# Mutating a minibinder against GatB/YqeY

The target is GatB/YqeY from Mycobacteriaceae.

Target sequence: MTEPATTWRETLRAQLLTARKQRDQTRVSALRCALSAIDNAETPDAETPDAQIPRETAPVVTPDGAIAGAGSGLGSTEVARRQLTDAQIRALLRAEVDERLRAAEQLEDNGAEERAAAVRSEADVLTAVLADGSAPG

Starting binder sequence: SLSLEEYMYRALKRYFKEQGITDLSEEYIRRLARRMHRRYGRNFKRYYPSEEEYNDPSLYILVRKFIRRLQ

This is the structural model for those sequences.
């Protein structure tokens, strides 16, 4: 069974390739942000810099936080990575949309119409990605 | 050519200026840029491999996300 994040990355990377060939820089930018957001979510040590004592390396999970044999693949995925469900990936992509809509409103309030339009266009791309992303099966 | 950390520094300075925050030291903003780069830089570079591909919307949104997490 293929992990949801792998399936999402494959879909997003295929769309990214198409967008690059079409020279659609808005779609390129939005799709790259989506891929980066998925990767960032898989590293939970990025939780809150102000809520945690700064760490010199990627946050070392609890001393034996690998729930002992958390999958036996010791030192691999369980120490520093989260396996995201399809629902979690959809939620983080929705958050990317919402962040862009909030940013656009602030930019419009500040008179930065061109920047606001760029950010709204990216939000539209991500919204379409979510709409097309029915359960891949 | 400039490093991604330098672009993050410039994006942070622009953001603070736009917010009317003008009394932060250059040293403090550079420390924020190093933290932002440590947190996001590896995954950002995976998808934006050269400075020619760094763009304002992506860095601006990333700055907003970073600052919100500090608060």
């Amino acid at each position: 069974m293929t992990e949801p994040a792998t399936t999402w990355r494959e879909t997003l990377r295929a769309q990214l390739l198409t967008a690059r060939k079409q020279r659609d820089q808005t779609r390129v930018s939005a799709l790259r942000c989506a891929l980066s957001a998925i990767d960032n979510a898989e590293t939970p040590d990025a939780e809150t810099p102000d809520a945690q004592i700064p760490r010199e390396t990627a946050p070392v999970v609890t001393p034996d936080g690998a729930i002992a044999g958390a999958g036996s693949g010791l030192g691999s995925t369980e120490v520093a990575r989260r396996q995201l469900t399809d629902a979690q990936i959809r939620a983080l992509l929705r958050a990317e949309v919402d962040e862009r809509l909030r940013a656009a409103e602030q930019l419009e309030d500040n008179g930065a119409e061109e920047r606001a339009a760029a950010v709204r266009s990216e939000a539209d791309v991500l919204t379409a990605v979510l709409a097309d992303g029915s359960a891949p099966g | 050519s400039l490093s991604l950390e330098e672009y993050m520094y410039r994006a942070l300075k622009r953001y603070f200026k736009e917010q009317g925050i003008t009394d932060l030291s250059e040293e403090y903003i550079r420390r924020l840029a190093r933290r932002m780069h440590r947190r996001y830089g590896r995954n950002f570079k995976r998808y934006y491999p050269s400075e020619e591909e760094y763009n304002d919307p992506s860095l601006y949104i990333l700055v907003r996300k970073f600052i919100r997490r500090l608060q």

All structures and binding effects described here are predicted by computation, and none has been measured.

1. The first mutant has alanine in place of the binder's Arg42 and glutamate in place of its Arg64, a pair predicted to be strongly detrimental to binding. Arg42, in helix 2, has no steady target contact. Arg64, in helix 3, forms a salt bridge with the target's Glu99, packs against Ala103 and hydrogen-bonds to Gln106. The mutant cannot be placed reliably on the target. Repulsion from Glu99 is a likely cause, though neither mutation is tested alone. The starting design remains the reference.

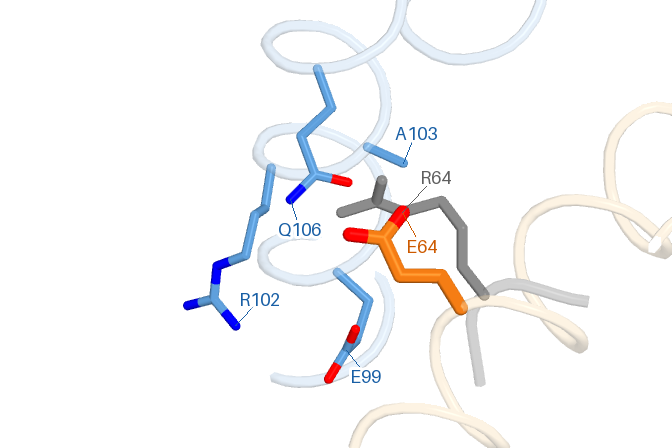
Glutamate (orange) in place of the binder's Arg64 (gray), with target residues Glu99, Arg102, Ala103 and Gln106 (blue). In every panel, a dashed line is a polar contact in that particular model; the text follows the consensus of the predictions, so the two can differ.

2. With serine in place of Asn43, in helix 2, the binder's predicted grip tightens. Asparagine rests against the target's Asp39 and hydrogen-bonds to Asn40. Serine keeps that bond, packs against Asn40 and adds a backbone hydrogen bond with the target's Ser36. A smaller polar side chain may let the helices settle together more closely. This mutant becomes the reference.

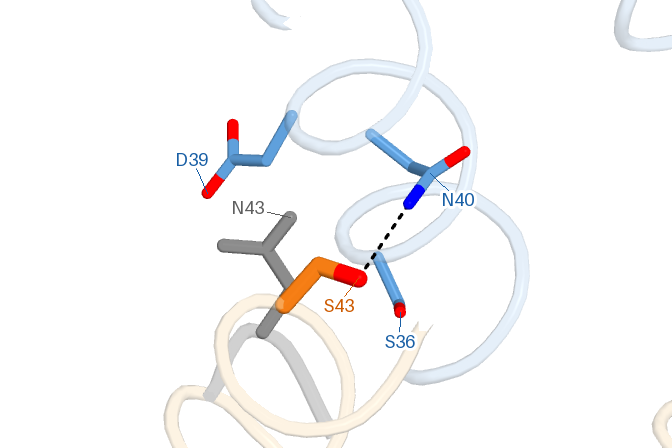
Serine in place of Asn43, with the target's Ser36, Asp39 and Asn40.

3. Leucine in place of Glu18, in the binder's helix 1, brings a large predicted loss in affinity. Glutamate forms a salt bridge with the target's Arg115, whereas leucine meets the target's Asn110 through packing and a backbone hydrogen bond. These contacts apparently cannot replace the charge pair, and the mutation is dropped.

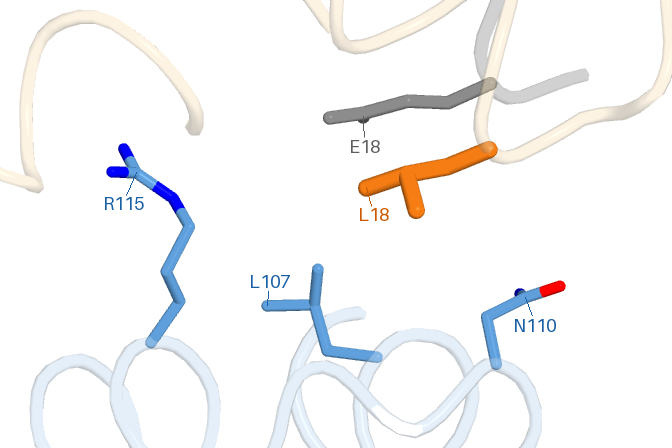
Leucine in place of Glu18, with the target's Leu107, Asn110 and Arg115.

4. Relative to the reference, glutamate in place of Asp56, in the binder's helix 3, is expected to favor complex formation. Both acids form a salt bridge with the target's Arg115, but glutamate's extra methylene may make it easier to reach. Next door, the binder's Asn55 gains a hydrogen bond to the target's Ser29. The reference now carries Ser43 and Glu56.

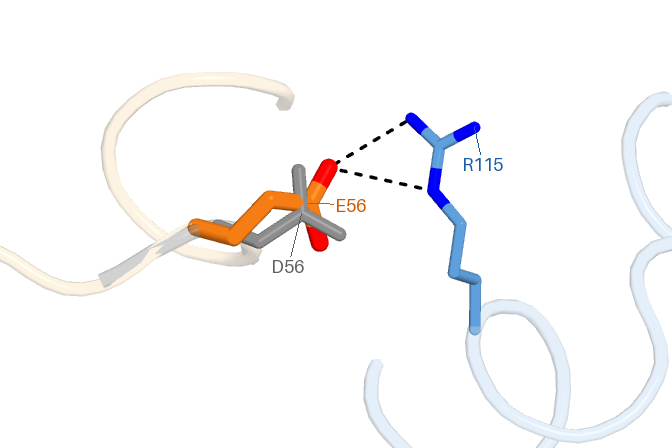
Glutamate in place of Asp56, with the target's Arg115.

5. With histidine in place of the binder's Arg64, the modelled interface is plausibly much less stable. Histidine keeps the contacts with the target's Ala103 and Gln106, but only leans against Glu99. Being shorter and mostly uncharged, it is a poor partner for that acid, and the lost salt bridge probably matters. Arg64 stays.

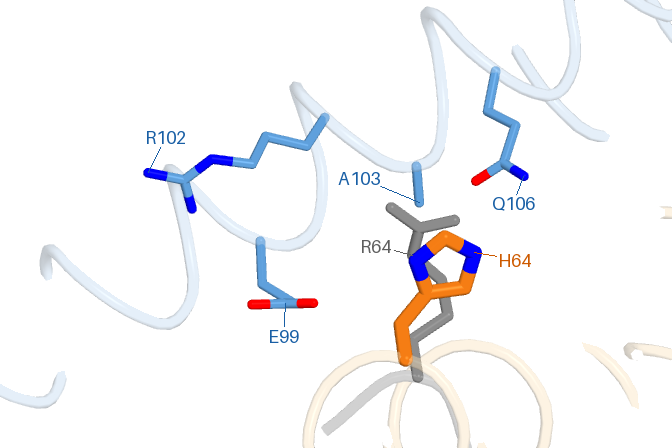
Histidine in place of Arg64, with the target's Glu99, Arg102, Ala103 and Gln106.

6. The predicted effect of tyrosine in place of Ser58, in the binder's helix 3, is a steep reduction in binding. Serine hydrogen-bonds to the target's Ser29, while tyrosine gives up that bond to lie against Cys33. The binder's Arg39 and Ser43 also lose backbone hydrogen bonds with the target, suggesting that the bulky ring disturbs the surrounding fit. The reference is unchanged.

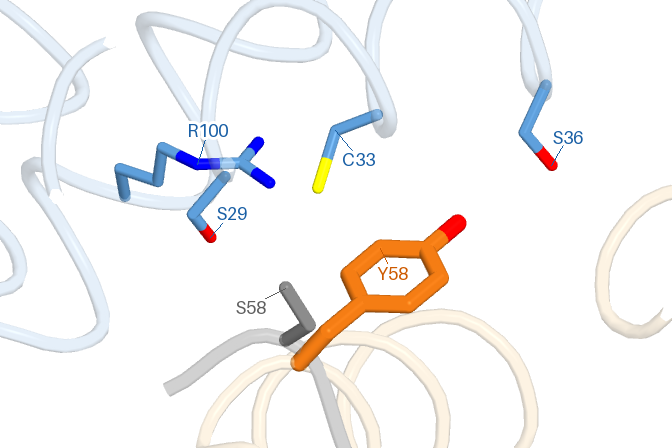
Tyrosine in place of Ser58, with the target's Ser29, Cys33, Ser36 and Arg100.

7. Tryptophan in place of the binder's Arg64 is computed to be highly detrimental to binding. The indole hydrogen-bonds to the target's Glu99 and spreads over Glu99, Arg102, Ala103 and Gln106, but the salt bridge disappears and the binder shifts position. Broader packing seems no substitute for arginine's charge and shape, so arginine is retained.

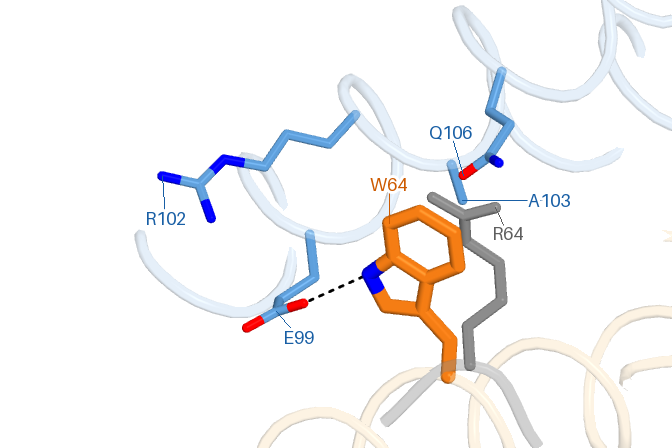
Tryptophan in place of Arg64, with the target's Glu99, Arg102, Ala103 and Gln106.

8. With tyrosine in place of the binder's Arg14 and tryptophan in place of its Phe44, the modelled grip loosens sharply. In helix 1, tyrosine trades a like-charge approach to the target's Arg115 for packing against it, but the binder's Glu18 loses its salt bridge to that arginine. In helix 2, phenylalanine only grazes the target's Ser36, and tryptophan finds no lasting contact. The broken bridge may explain the loss, though the two mutations cannot be separated. Both are discarded.

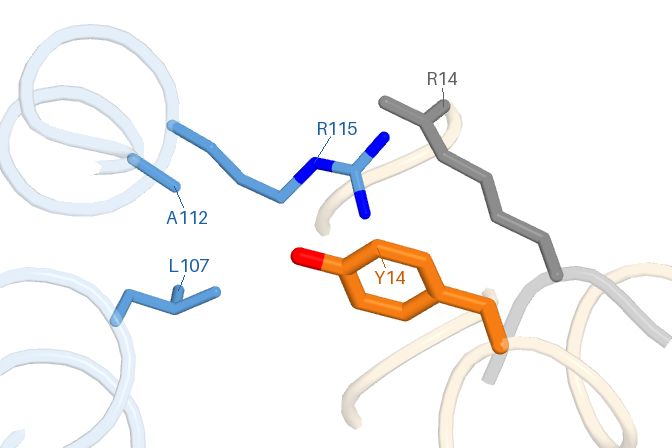
Tyrosine in place of Arg14, with the target's Leu107, Ala112 and Arg115.

9. Glycine in place of Arg38, in the binder's helix 2, gives essentially no change in predicted affinity. Arginine brushes the target's Asp45 and Ala46, and glycine brushes Asp45 and Thr48, so this side chain probably contributes little. The binder shifts, with small gains and losses of contact elsewhere. The reference keeps Arg38.

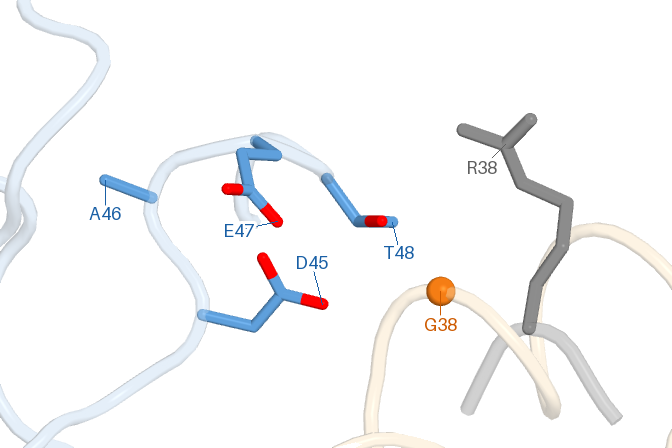
Glycine in place of Arg38, with the target's Asp45, Ala46, Glu47 and Thr48.

10. Asparagine in place of the binder's Ser58 is expected to strongly disfavor complex formation. It keeps the hydrogen bond to the target's Ser29, so the local contacts do not explain the result. Like tyrosine, it is larger than serine, which suggests that room is limited here. Ser58 stays.

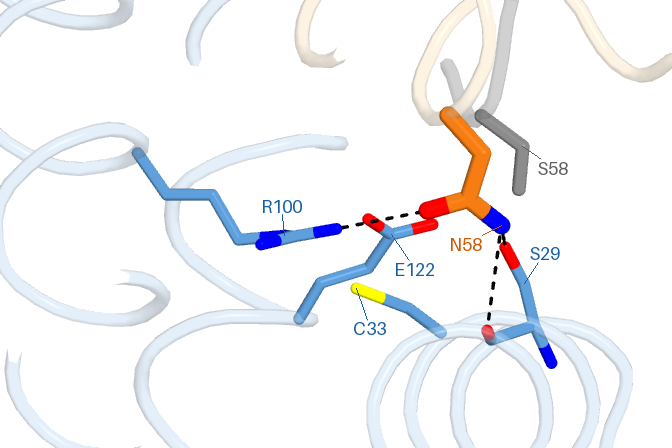
Asparagine in place of Ser58, with the target's Ser29, Cys33, Arg100 and Glu122.

11. With lysine in place of the binder's Arg64, the predicted interface is plausibly far less stable. Lysine preserves the positive charge and the contacts with the target's Ala103 and Gln106, yet makes no salt bridge with Glu99. Arginine's longer reach and broad guanidinium group may be what let it engage all three. The mutation is set aside.

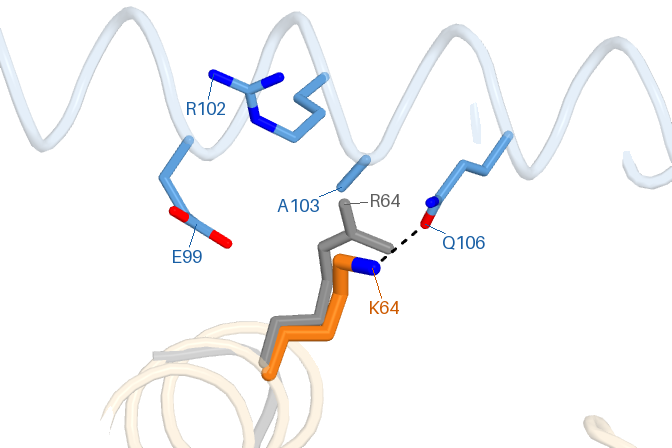
Lysine in place of Arg64, with the target's Glu99, Arg102, Ala103 and Gln106.

12. The computed effect of tryptophan in place of the binder's Tyr48, together with aspartate in place of its Asn55, is an improvement in binding. Both lie in the loop between helices 2 and 3. Tyrosine packs against the target's Arg32, and the larger indole covers Cys33 as well. Aspartate keeps asparagine's hydrogen bond to the target's Ser29, although it brings a negative charge near Glu122. The wider packing may help, but neither mutation can be credited alone. Both join the reference.

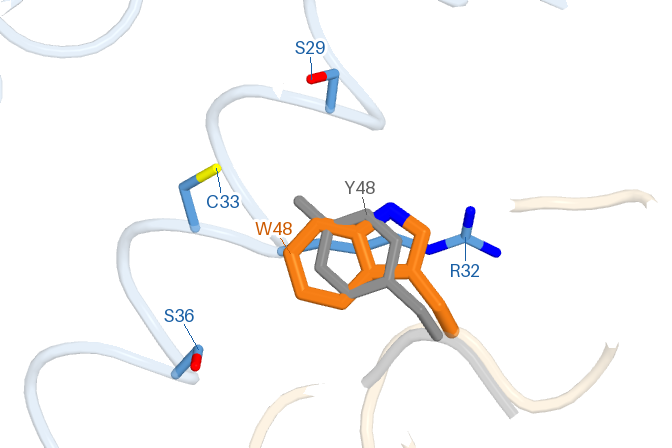
Tryptophan in place of Tyr48, with the target's Ser29, Arg32, Cys33 and Ser36.

13. Tyrosine in place of the binder's Glu18, with lysine in place of its Arg35, is predicted to be very detrimental to binding. Tyrosine packs against the target's Leu107, Asn110 and Ala112 and hydrogen-bonds to Arg115, but cannot form glutamate's salt bridge. Position 35, in helix 2, makes no consistent contact with either side chain. As with leucine, the missing charge is the likelier cause. Neither mutation is kept.

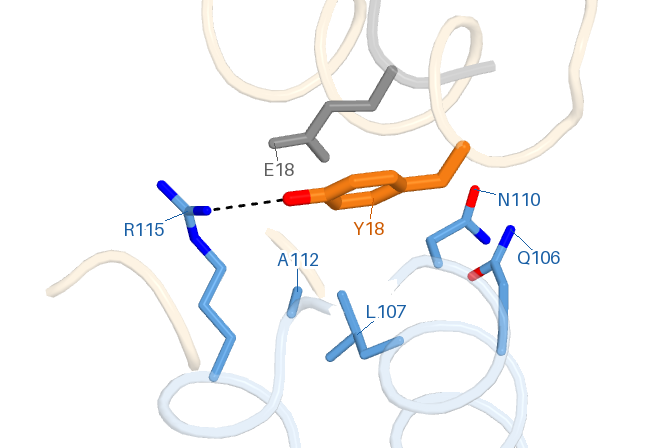
Tyrosine in place of Glu18, with the target's Gln106, Leu107, Asn110, Ala112 and Arg115.

14. With lysine in place of the binder's Glu18 and alanine in place of its Tyr47, the expected grip loosens greatly. Lysine puts a positive charge beside the target's Arg115, where there was a salt bridge. Tyr47, in helix 2, lies across the target's Arg32, Leu35, Ser36 and Asp39 and hydrogen-bonds to Asp39. Alanine keeps a backbone hydrogen bond with Arg32 but reaches only Arg32 and Ser36. Either mutation could be costly, and the reference stands.

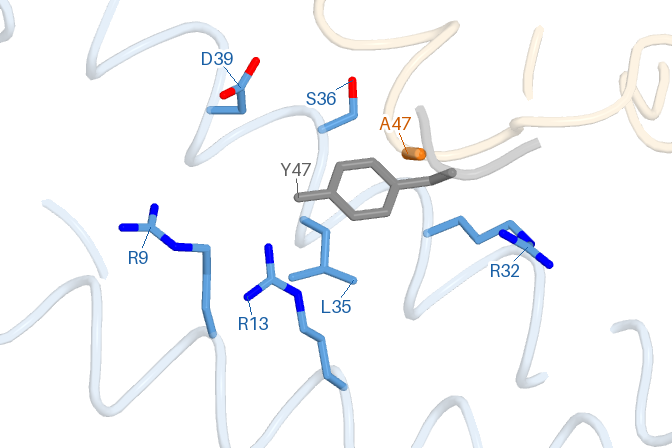
Alanine in place of Tyr47, with the target's Arg9, Arg13, Arg32, Leu35, Ser36 and Asp39.

15. Valine in place of Arg68, in the binder's helix 3, brings a loss in predicted affinity. Arginine supplies a second salt bridge to the target's Glu99, while the short, nonpolar valine makes no steady contact. That bridge appears to outweigh any repulsion from the target's nearby Arg102. Arg68 is retained.

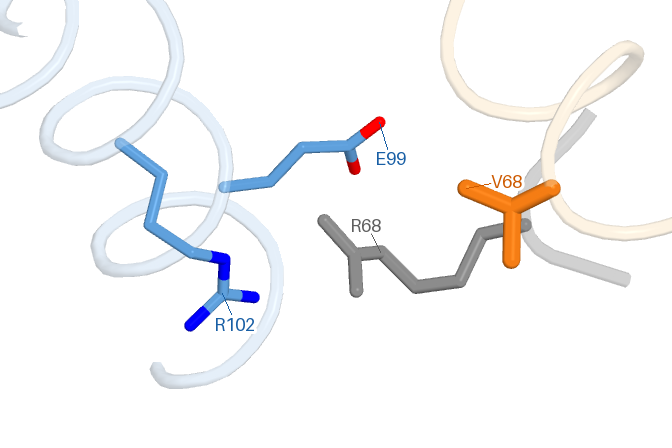
Valine in place of Arg68, with the target's Glu99 and Arg102.

16. Methionine in place of the binder's Arg64 is predicted to disfavor complex formation. It still packs against the target's Ala103 but loses the Glu99 salt bridge and the Gln106 hydrogen bond, which probably accounts for the decline. The contacts do not explain why the loss is milder than with histidine, tryptophan or lysine. The reference is unchanged.

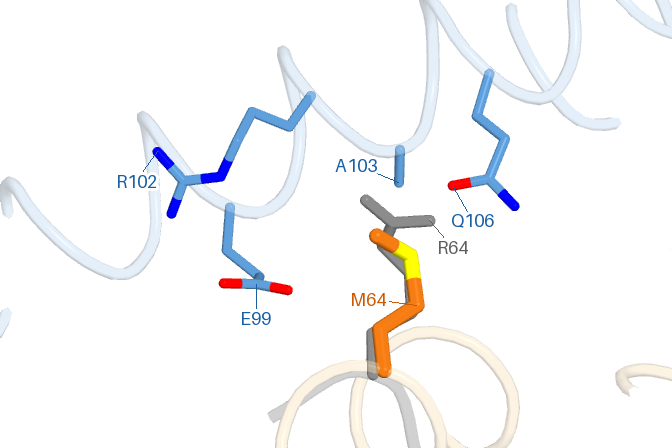
Methionine in place of Arg64, with the target's Glu99, Arg102, Ala103 and Gln106.

The best design overall is mutant 12, which carries Ser43, Trp48, Asp55 and Glu56. It has a confidently modelled interface and is predicted to bind far better than the starting design.

Final binder sequence: SLSLEEYMYRALKRYFKEQGITDLSEEYIRRLARRMHRRYGRSFKRYWPSEEEYDEPSLYILVRKFIRRLQ

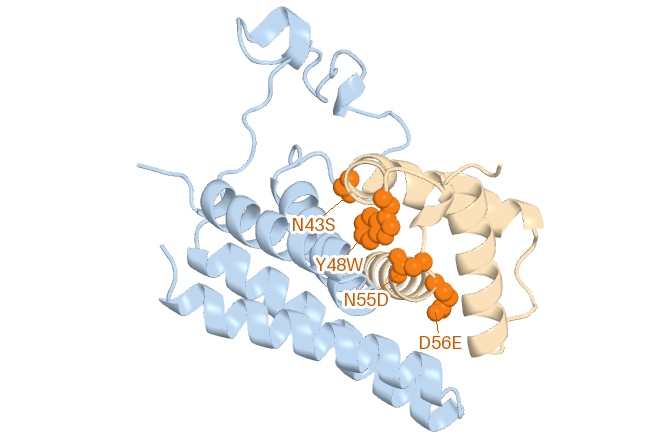
The final complex, with the target in pale blue, the binder in pale orange and the side chains that differ from the start as orange spheres.

Against this target, the predictions favor a binder that pairs charges at two sites. The target's Glu99 is best met by arginines at binder positions 64 and 68, and even lysine falls short at 64. The target's Arg115 calls for glutamates at binder positions 18 and 56.

Along the target's helix from Ser29 to Asn40, the predictions favor small serines at binder positions 43 and 58. The best design also lays aromatic rings on the target's Arg32, through the binder's Tyr47 and Trp48, and hydrogen-bonds to Ser29 through its Asp55, though these three positions are tested only in double mutants. The binder's Arg38 appears dispensable. The changes to avoid are enlarging position 58 and giving up a salt bridge, even in exchange for more packing.